# Shaping a nanobody against a PbsX-like regulator

The target is a PbsX-like transcriptional regulator from Alcanivoracaceae, or possibly one domain of it.

Target sequence: MKNPKQLIGQRISLLRRARHLTQNDLAEGVGVDSRHISRLETGKYFPSLDTLVTMSKVLGVELQEFFLFPSVETESEMREALVAIAEEAPEPVLREILSFARNQLAQRRGAD

The binder is a nanobody of 123 residues, which starts as: EVKLVESGGGLVQPGGSLRLSCAASGGNFRVYFMGWYRQTPGKQRDLVADIWPNGETDYGDSVKGRFTISRDNTKNTVYLQMNSLKPEDTAVYYCARRNGLYAGGGTEGVDYWGQGTQVTVSS

The two are predicted to dock like this:
Amino acid sequence: MKNPKQLIGQRISLLRRARHLTQNDLAEGVGVDSRHISRLETGKYFPSLDTLVTMSKVLGVELQEFFLFPSVETESEMREALVAIAEEAPEPVLREILSFARNQLAQRRGAD
Amino acid sequence: EVKLVESGGGLVQPGGSLRLSCAASGGNFRVYFMGWYRQTPGKQRDLVADIWPNGETDYGDSVKGRFTISRDNTKNTVYLQMNSLKPEDTAVYYCARRNGLYAGGGTEGVDYWGQGTQVTVSS
């Protein structure tokens, strides 16, 4: 079972850093102590809905963005998912996936 | 410490226009909930216009359609464009930084006030 407090906290941190705000900046805008932002981002407490709504206005995001949790998949699950995608994807989608994947792998070899 | 400095007040004829400015310092302006309030002698300060970090605005009923609040985050400044001014708009106008968790247009949620600038509308 995923830990929702940590997932929401991770989203808050990501959205805050994307706007180049410190925890103190976000706390000042929302009207809370900066330690409260730190506790929310580390998953110690759930934010109240009022806090999330206010954060959305400070960060300039829609409220639902706090709930767009990234998938957490093991390497094995990722490999299985790629196989399933390859089996079902139409040719134009396969071309785009292959182009992206080949470019990513070439960048890693170049960085070595 | 946040500091707010208003400018642009003055005497104007009915139907005229003025533009108020509020320069903010001492913090990260782009996260501020900002407002303009006004006060006549013997009365409480009333919300004129409100602007949020995301750019949303709200206005008092008596000024809708005549006043426009805006912000410039590169200059740390809030503006109030006042058009079609009436004698009833005569007041001291205050810039305010508001706490984001307080709802409504009351003064309870104001963290910092400017010194005020007088606007007088008379023939």
């Amino acid at each position: 079972m995923k830990n929702p407090k940590q997932l929401i906290g991770q989203r808050i941190s990501l959205l805050r850093r994307a706007r180049h705000l410190t925890q103190n900046d976000l706390a000042e805008g929302v009207g809370v102590d900066s330690r409260h932002i730190s506790r929310l981002e580390t998953g110690k407490y759930f934010p109240s809905l009022d806090t999330l709504v206010t954060m959305s206005k400070v960060l300039g995001v829609e409220l639902q963005e706090f709930f767009l949790f990234p998938s957490v998949e093991t390497e094995s699950e990722m490999r299985e998912a790629l196989v399933a995608i390859a089996e079902e994807a139409p040719e134009p989608v396969l071309r785009e996936i292959l182009s992206f994947a080949r470019n990513q792998l070439a960048q890693r070899r170049g960085a070595d | 410490e946040v500091k707010l400095v208003e400018s642009g007040g003055g005497l104007v004829q009915p139907g005229g226009s003025l533009r108020l400015s509020c320069a903010a310092s001492g913090g990260n302006f782009r996260v501020y909930f900002m407002g303009w309030y006004r006060q006549t002698p013997g009365k409480q300060r009333d919300l004129v216009a409100d602007i949020w970090p995301n750019g949303e605005t709200d206005y008092g009923d008596s000024v809708k359609g005549r006043f426009t609040i805006s912000r410039d985050n590169t200059k740390n400044t809030v503006y109030l464009q006042m058009n079609s001014l009436k004698p009833e708009d005569t007041a001291v106008y205050y810039c305010a930084r508001r706490n984001g968790l307080y709802a409504g247009g009351g003064t309870e949620g104001v963290d910092y006030w400017g010194q005020g600038t007088q606007v007088t509308v008379s023939s």

The site on the target includes helical residues R19, D25, E28, G29, V30, D50, T51, T54, S56, K57 and V58, and loop residues H20, L21, G31, V32 and G60. The nanobody meets it with its binding loops, CDR1, CDR2 and CDR3. All structures and binding changes here are computed predictions, not experimental observations.

Numbering is sequential along each chain and follows no antibody scheme. Residues belong to the binder unless marked as the target's. Each design is made from, and compared with, the best so far, called the baseline.

## The loops across the site

Can the R30W design out-bind the baseline? No, it is predicted to fall short. In CDR1, R30 donates a hydrogen bond to the backbone of target R19, whereas tryptophan finds no lasting contact. Arginine's long, flexible reach probably suits this spot better than a rigid ring.

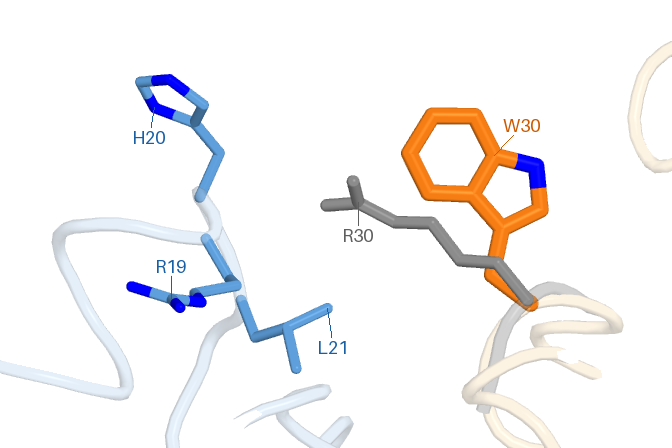
R30W beside target R19, H20 and L21, with the old side chain gray, the new one orange and target residues blue. The close-ups each come from a single predicted structure, whose polar contacts are dashed; only those that persist from model to model count as bonds in the text.

Does L101V reduce the binder's hold on the target? Yes, the predicted hold is reduced. L101 in CDR3 rests against target V30 and T54, but the shorter valine only grazes target T54 and K57, and neighboring G100 loses its backbone hydrogen bond to target T54. Being hydrophobic seems insufficient without leucine's length and shape.

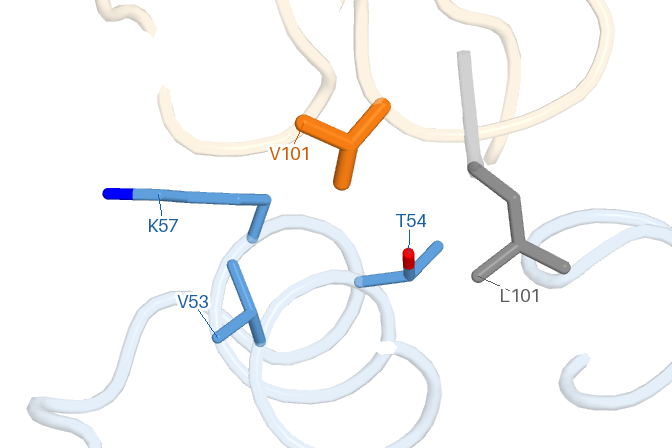
L101V near target V53, T54 and K57, with the old binder laid onto the new pose.

In the model, does L101P tighten or loosen the complex? It loosens it greatly. Where leucine lies against target V30 and T54, the proline design has no reliable placement. Proline restricts the backbone and lacks an amide hydrogen, so it may distort CDR3.

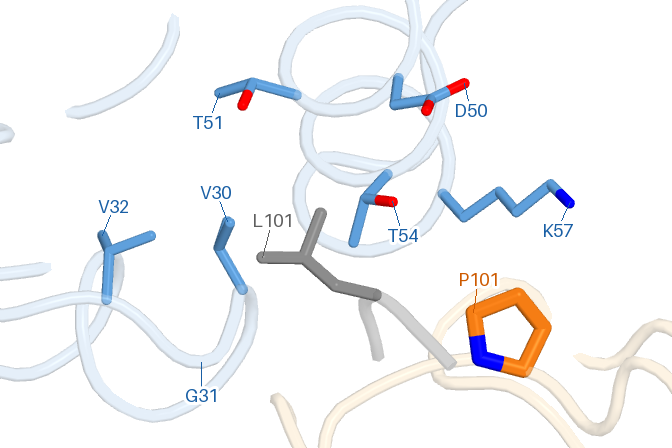
L101P overlaid on the earlier pose, near target V30, D50 and T54.

Do P53E, N54R and G100R together make a better, worse or equivalent binder? A far worse one, by prediction. In the baseline, P53 in CDR2 touches target K57 and V58, N54 bonds backbone to backbone with target K57, and the G100 backbone bonds to target T54. With these positions charged, the model cannot place the binder with confidence, and no single replacement can be blamed.

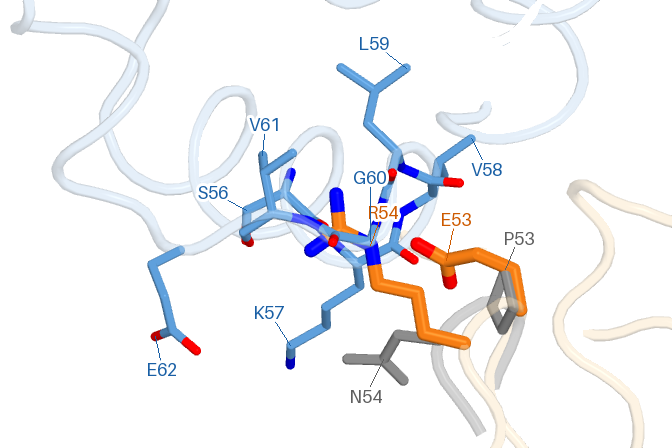
N54R and P53E overlaid on the earlier pose, near target K57, V58 and G60.

## Aromatic positions in CDR1 and CDR3

Can Y32N out-bind the baseline? Yes, it is predicted to, and it becomes the new baseline. Asparagine keeps this CDR1 position's hydrogen bond to target E28 while giving up the ring's packing. The N28 backbone and V31 gain contact with target E28, though R97 loses its bond to that residue's backbone and L101 leaves target T54. The smaller side chain may let CDR1 settle closer.

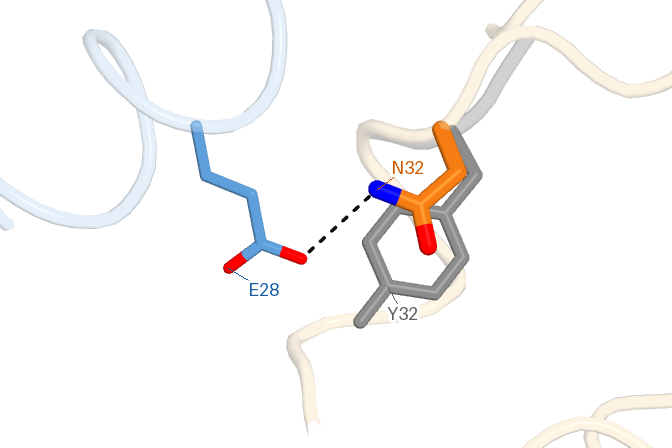
Y32N beside target E28.

Does Y102L weaken the binder's grip? No, the predicted grip is about the same, and the replacement is not kept. Neither side chain at this CDR3 position touches the target steadily, which fits the tie.

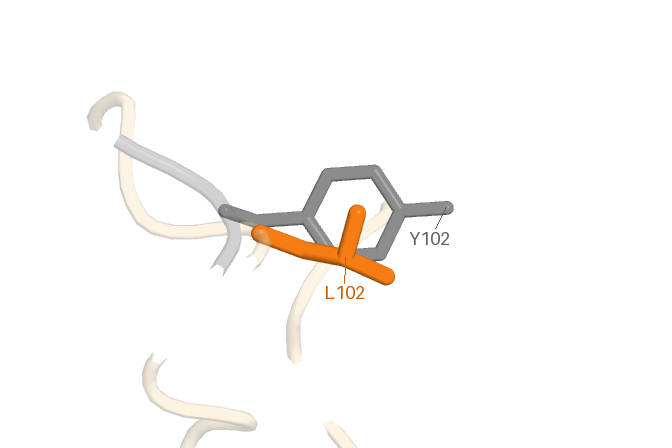
Y102L, with no target residue close enough to draw.

Does F33L tighten or loosen the modelled complex? It tightens it, and joins Y32N in the baseline. F33 in CDR1 lies against target T54, K57 and V58, while leucine has no stable contact of its own. In CDR2, however, W52 now reaches target T54, and E56 lies along target K57 and forms a salt bridge with it. Removing the ring plausibly makes room for these neighbors.

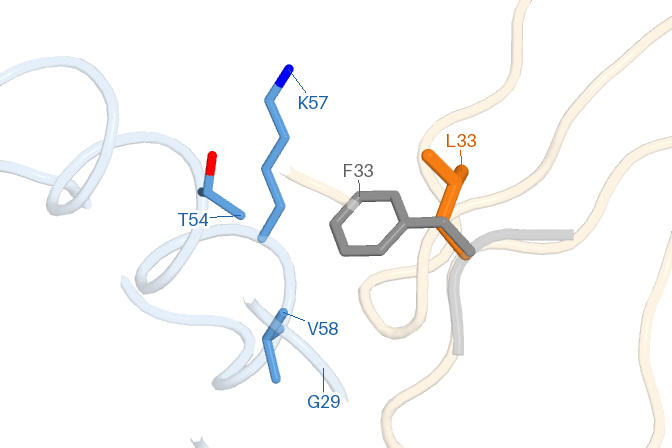
F33L near target G29, T54, K57 and V58.

Is the L101Y design better, worse or equivalent? It is predicted to bind far worse. In this baseline, L101 touches target V30 and D50 and shares a backbone hydrogen bond with target V30. Tyrosine merely brushes that valine, suggesting that its larger, polar-tipped ring fits poorly here.

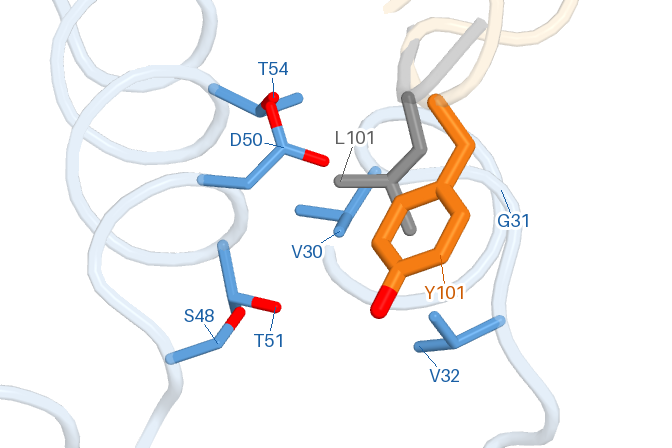
L101Y near target V30, D50, T51 and T54.

## CDR2 and its partners in CDR3

Can D58N out-bind the baseline? No, the prediction is a tie, so D58 stays. Neither residue at this CDR2 position makes lasting contact with the target, and the charge appears to matter little.

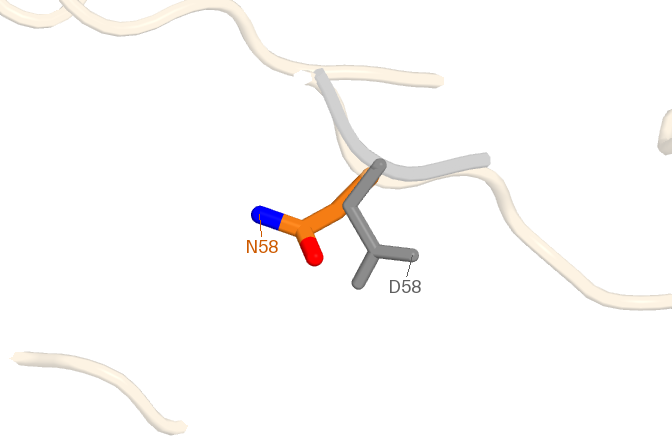
D58N, with no target residue near enough to show.

Do N54F, R97G and G100Y reduce the binder's hold? Yes, the predicted hold drops sharply, and no dependable binding arrangement emerges. In the baseline, N54 bonds to the backbone of target K57, R97 forms a salt bridge with target E28, and G100 skims target G29, V30 and T54. Lost charge or crowding by the new rings could each be responsible.

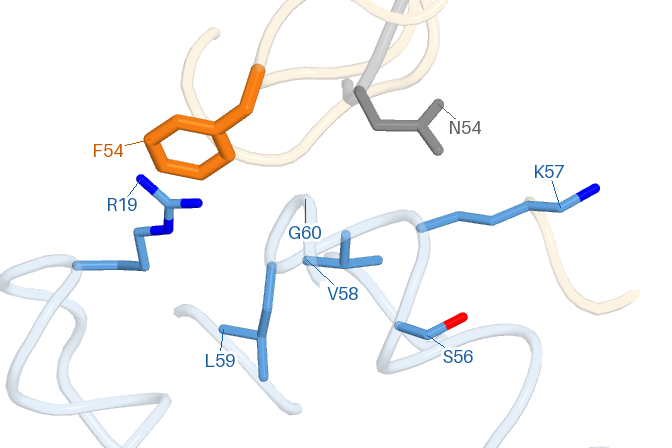
N54F near target S56, K57, V58 and G60.

In the model, do P53D, E56D and L101G tighten or loosen the complex? They loosen it greatly, leaving the binder's position uncertain. The replacements remove the proline against target V58, shorten the acid paired with target K57, and strip away the leucine against target V30 and D50. The other designs at position 101 make glycine a suspect, but its effect is not isolated.

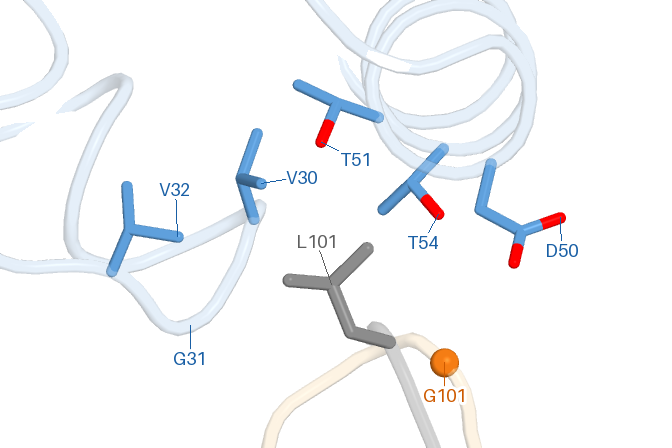
L101G overlaid on the earlier pose, near target V30, D50 and T51.

Taken together, do W52F, N99S and A103G give a better, worse or equivalent binder? A much worse one in the model, with no trustworthy placement. In the baseline, W52 leans on target T54 and K57, N99 bonds to the backbone of target G31, and A103 has no steady partner. Smaller side chains may fail to reach, and glycine may slacken CDR3, but these possibilities cannot be separated.

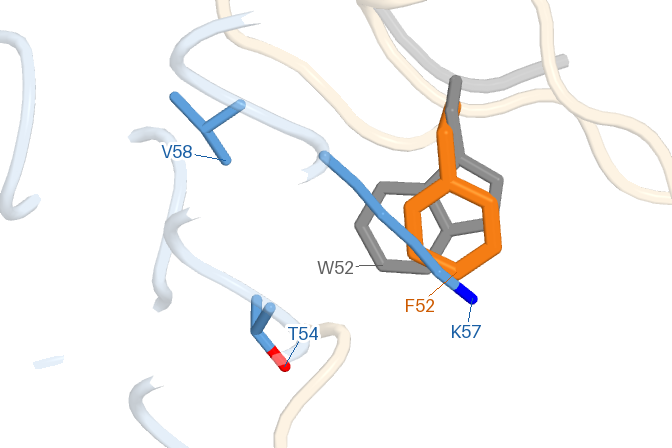
W52F beside target T54, K57 and V58.

Can a design with W52E, G100I and L101Q out-bind the baseline? No, it is predicted to fall far short, and its pose is unresolved. Polar side chains replace the tryptophan on target T54 and K57 and the leucine on target V30 and D50, while isoleucine adds bulk where glycine skims the surface. Lost hydrophobic contact and crowding are both plausible causes.

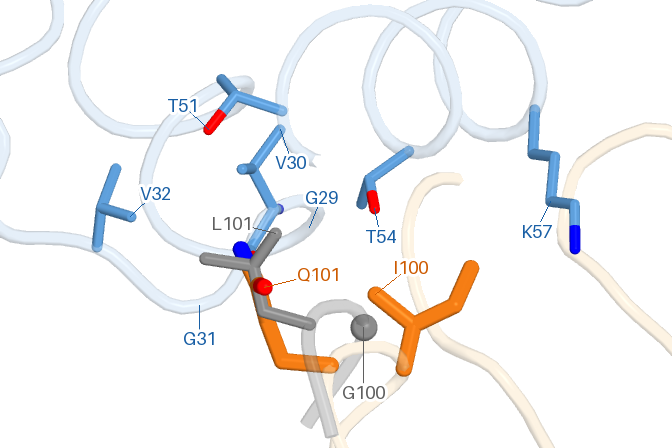
L101Q and G100I near target G29, V30, T51 and T54.

Does E56Q reduce the hold on the target? No, the predicted hold is essentially unaffected, and E56 stays. Glutamine loses the salt bridge but still lies against target K57, suggesting that the charge pairing adds little.

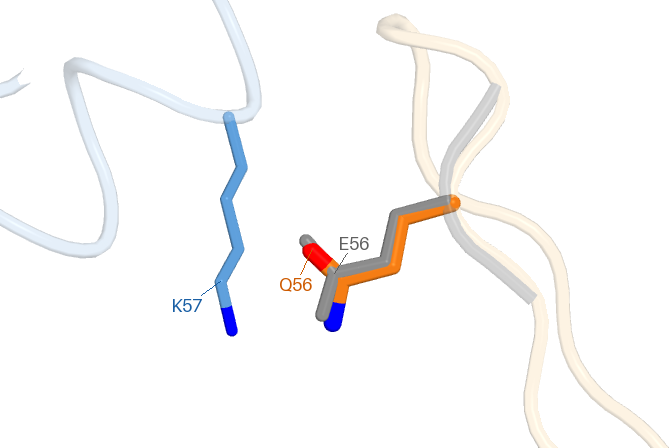
E56Q beside target K57.

## Along CDR3 and around target E28

Do Y102L, G105R and T107V tighten or loosen the modelled complex? They tighten it, and all enter the baseline. None of these CDR3 positions has a steady target contact before or after, but G100 gains a backbone hydrogen bond with target V30. The benefit may come indirectly through loop shape. Y102L alone ties on an earlier baseline, and no single replacement can take the credit.

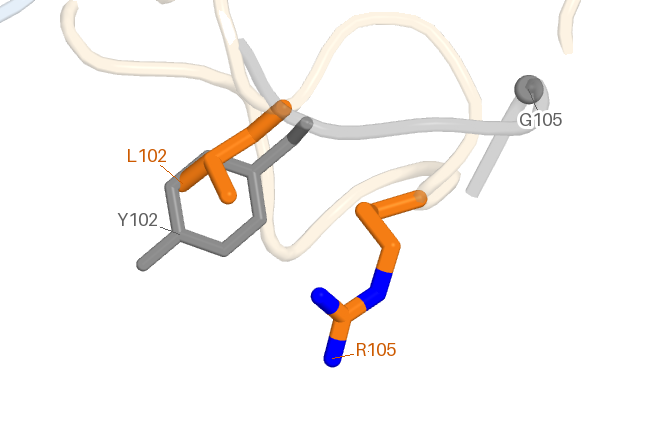
Y102L and G105R, with no target residue within drawing range.

Is V31L a better, worse or equivalent binder? Worse, by prediction. V31 in CDR1 nestles among target L21, E28, G29 and V58. Leucine keeps target L21 and V58 but trades the others for target D25, and R30 loses its bond to target R19. The extra length probably nudges CDR1 out of position.

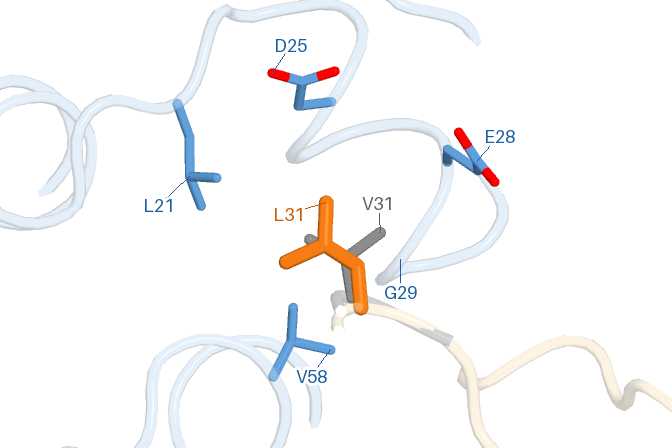
V31L among target L21, D25, E28, G29 and V58.

Can N99W out-bind the baseline? No, its predicted binding falls short. Tryptophan still touches target G31 but loses asparagine's hydrogen bond to that residue's backbone. A larger surface apparently cannot make up for a well-placed amide.

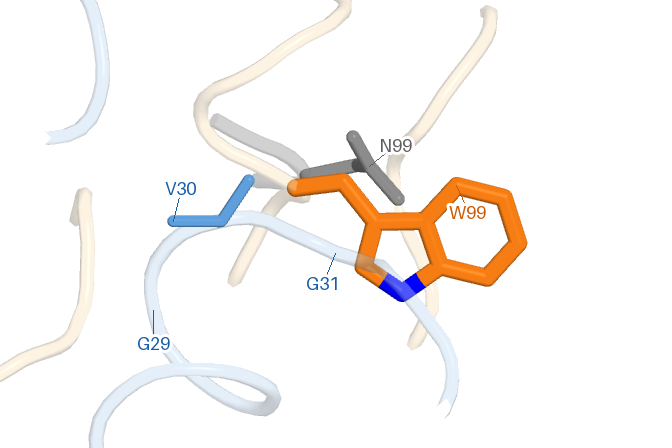
N99W near target G29, V30 and G31.

Does R97I reduce how well the binder holds on? Yes, the computed hold is weaker, so R97 stays. Arginine lies against target E28 and forms a salt bridge with it, while isoleucine makes no lasting contact. Reach, positive charge or both may matter.

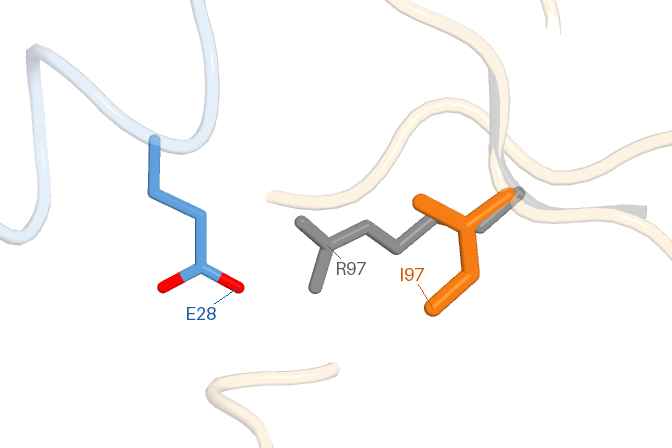
R97I beside target E28.

## The interface as a whole

The best design carries Y32N, F33L, Y102L, G105R and T107V. It is predicted to bind far better than the start, and its interface is modelled with confidence.

Final sequence: EVKLVESGGGLVQPGGSLRLSCAASGGNFRVNLMGWYRQTPGKQRDLVADIWPNGETDYGDSVKGRFTISRDNTKNTVYLQMNSLKPEDTAVYYCARRNGLLAGRGVEGVDYWGQGTQVTVSS

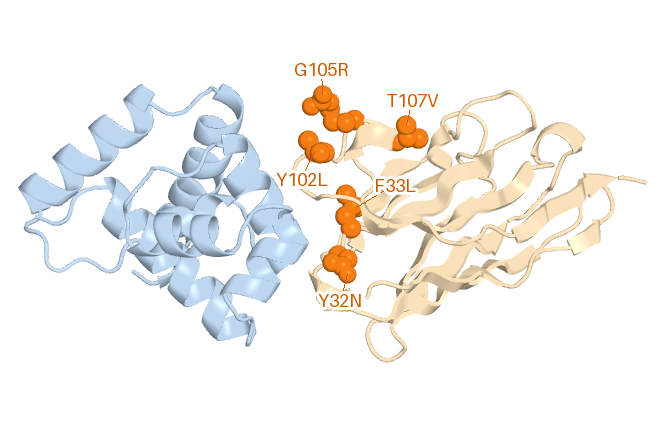
The final complex, with the target pale blue, the binder pale orange and the side chains that differ from the start as orange spheres.

The predictions favor closely sized hydrophobic side chains: valine at 31 against target L21 and V58, and leucine at 101 against target V30, D50 and T51. Around them they favor polar partners, with R30 bonding to the backbone of target R19 and H20, N99 to that of target G31, and N32 and R97 engaging target E28. N28 bonds to target D25, though no design varies it.

W52, P53, N54 and E56 cover the patch around target T54, K57 and V58, while G100 and L101 pair with the backbone of target V30. Glutamine serves about as well at 56. Positions 52, 53, 54 and 100 change only in groups, so keeping them is prudent but not individually proven.

The predictions also favor trading the rings at 32 and 33 for asparagine and leucine, and leave room for change in the non-contacting part of CDR3. They argue against extra bulk at 31, tryptophan at 30 or 99, isoleucine at 97, and a shorter, cyclic or aromatic substitute for L101.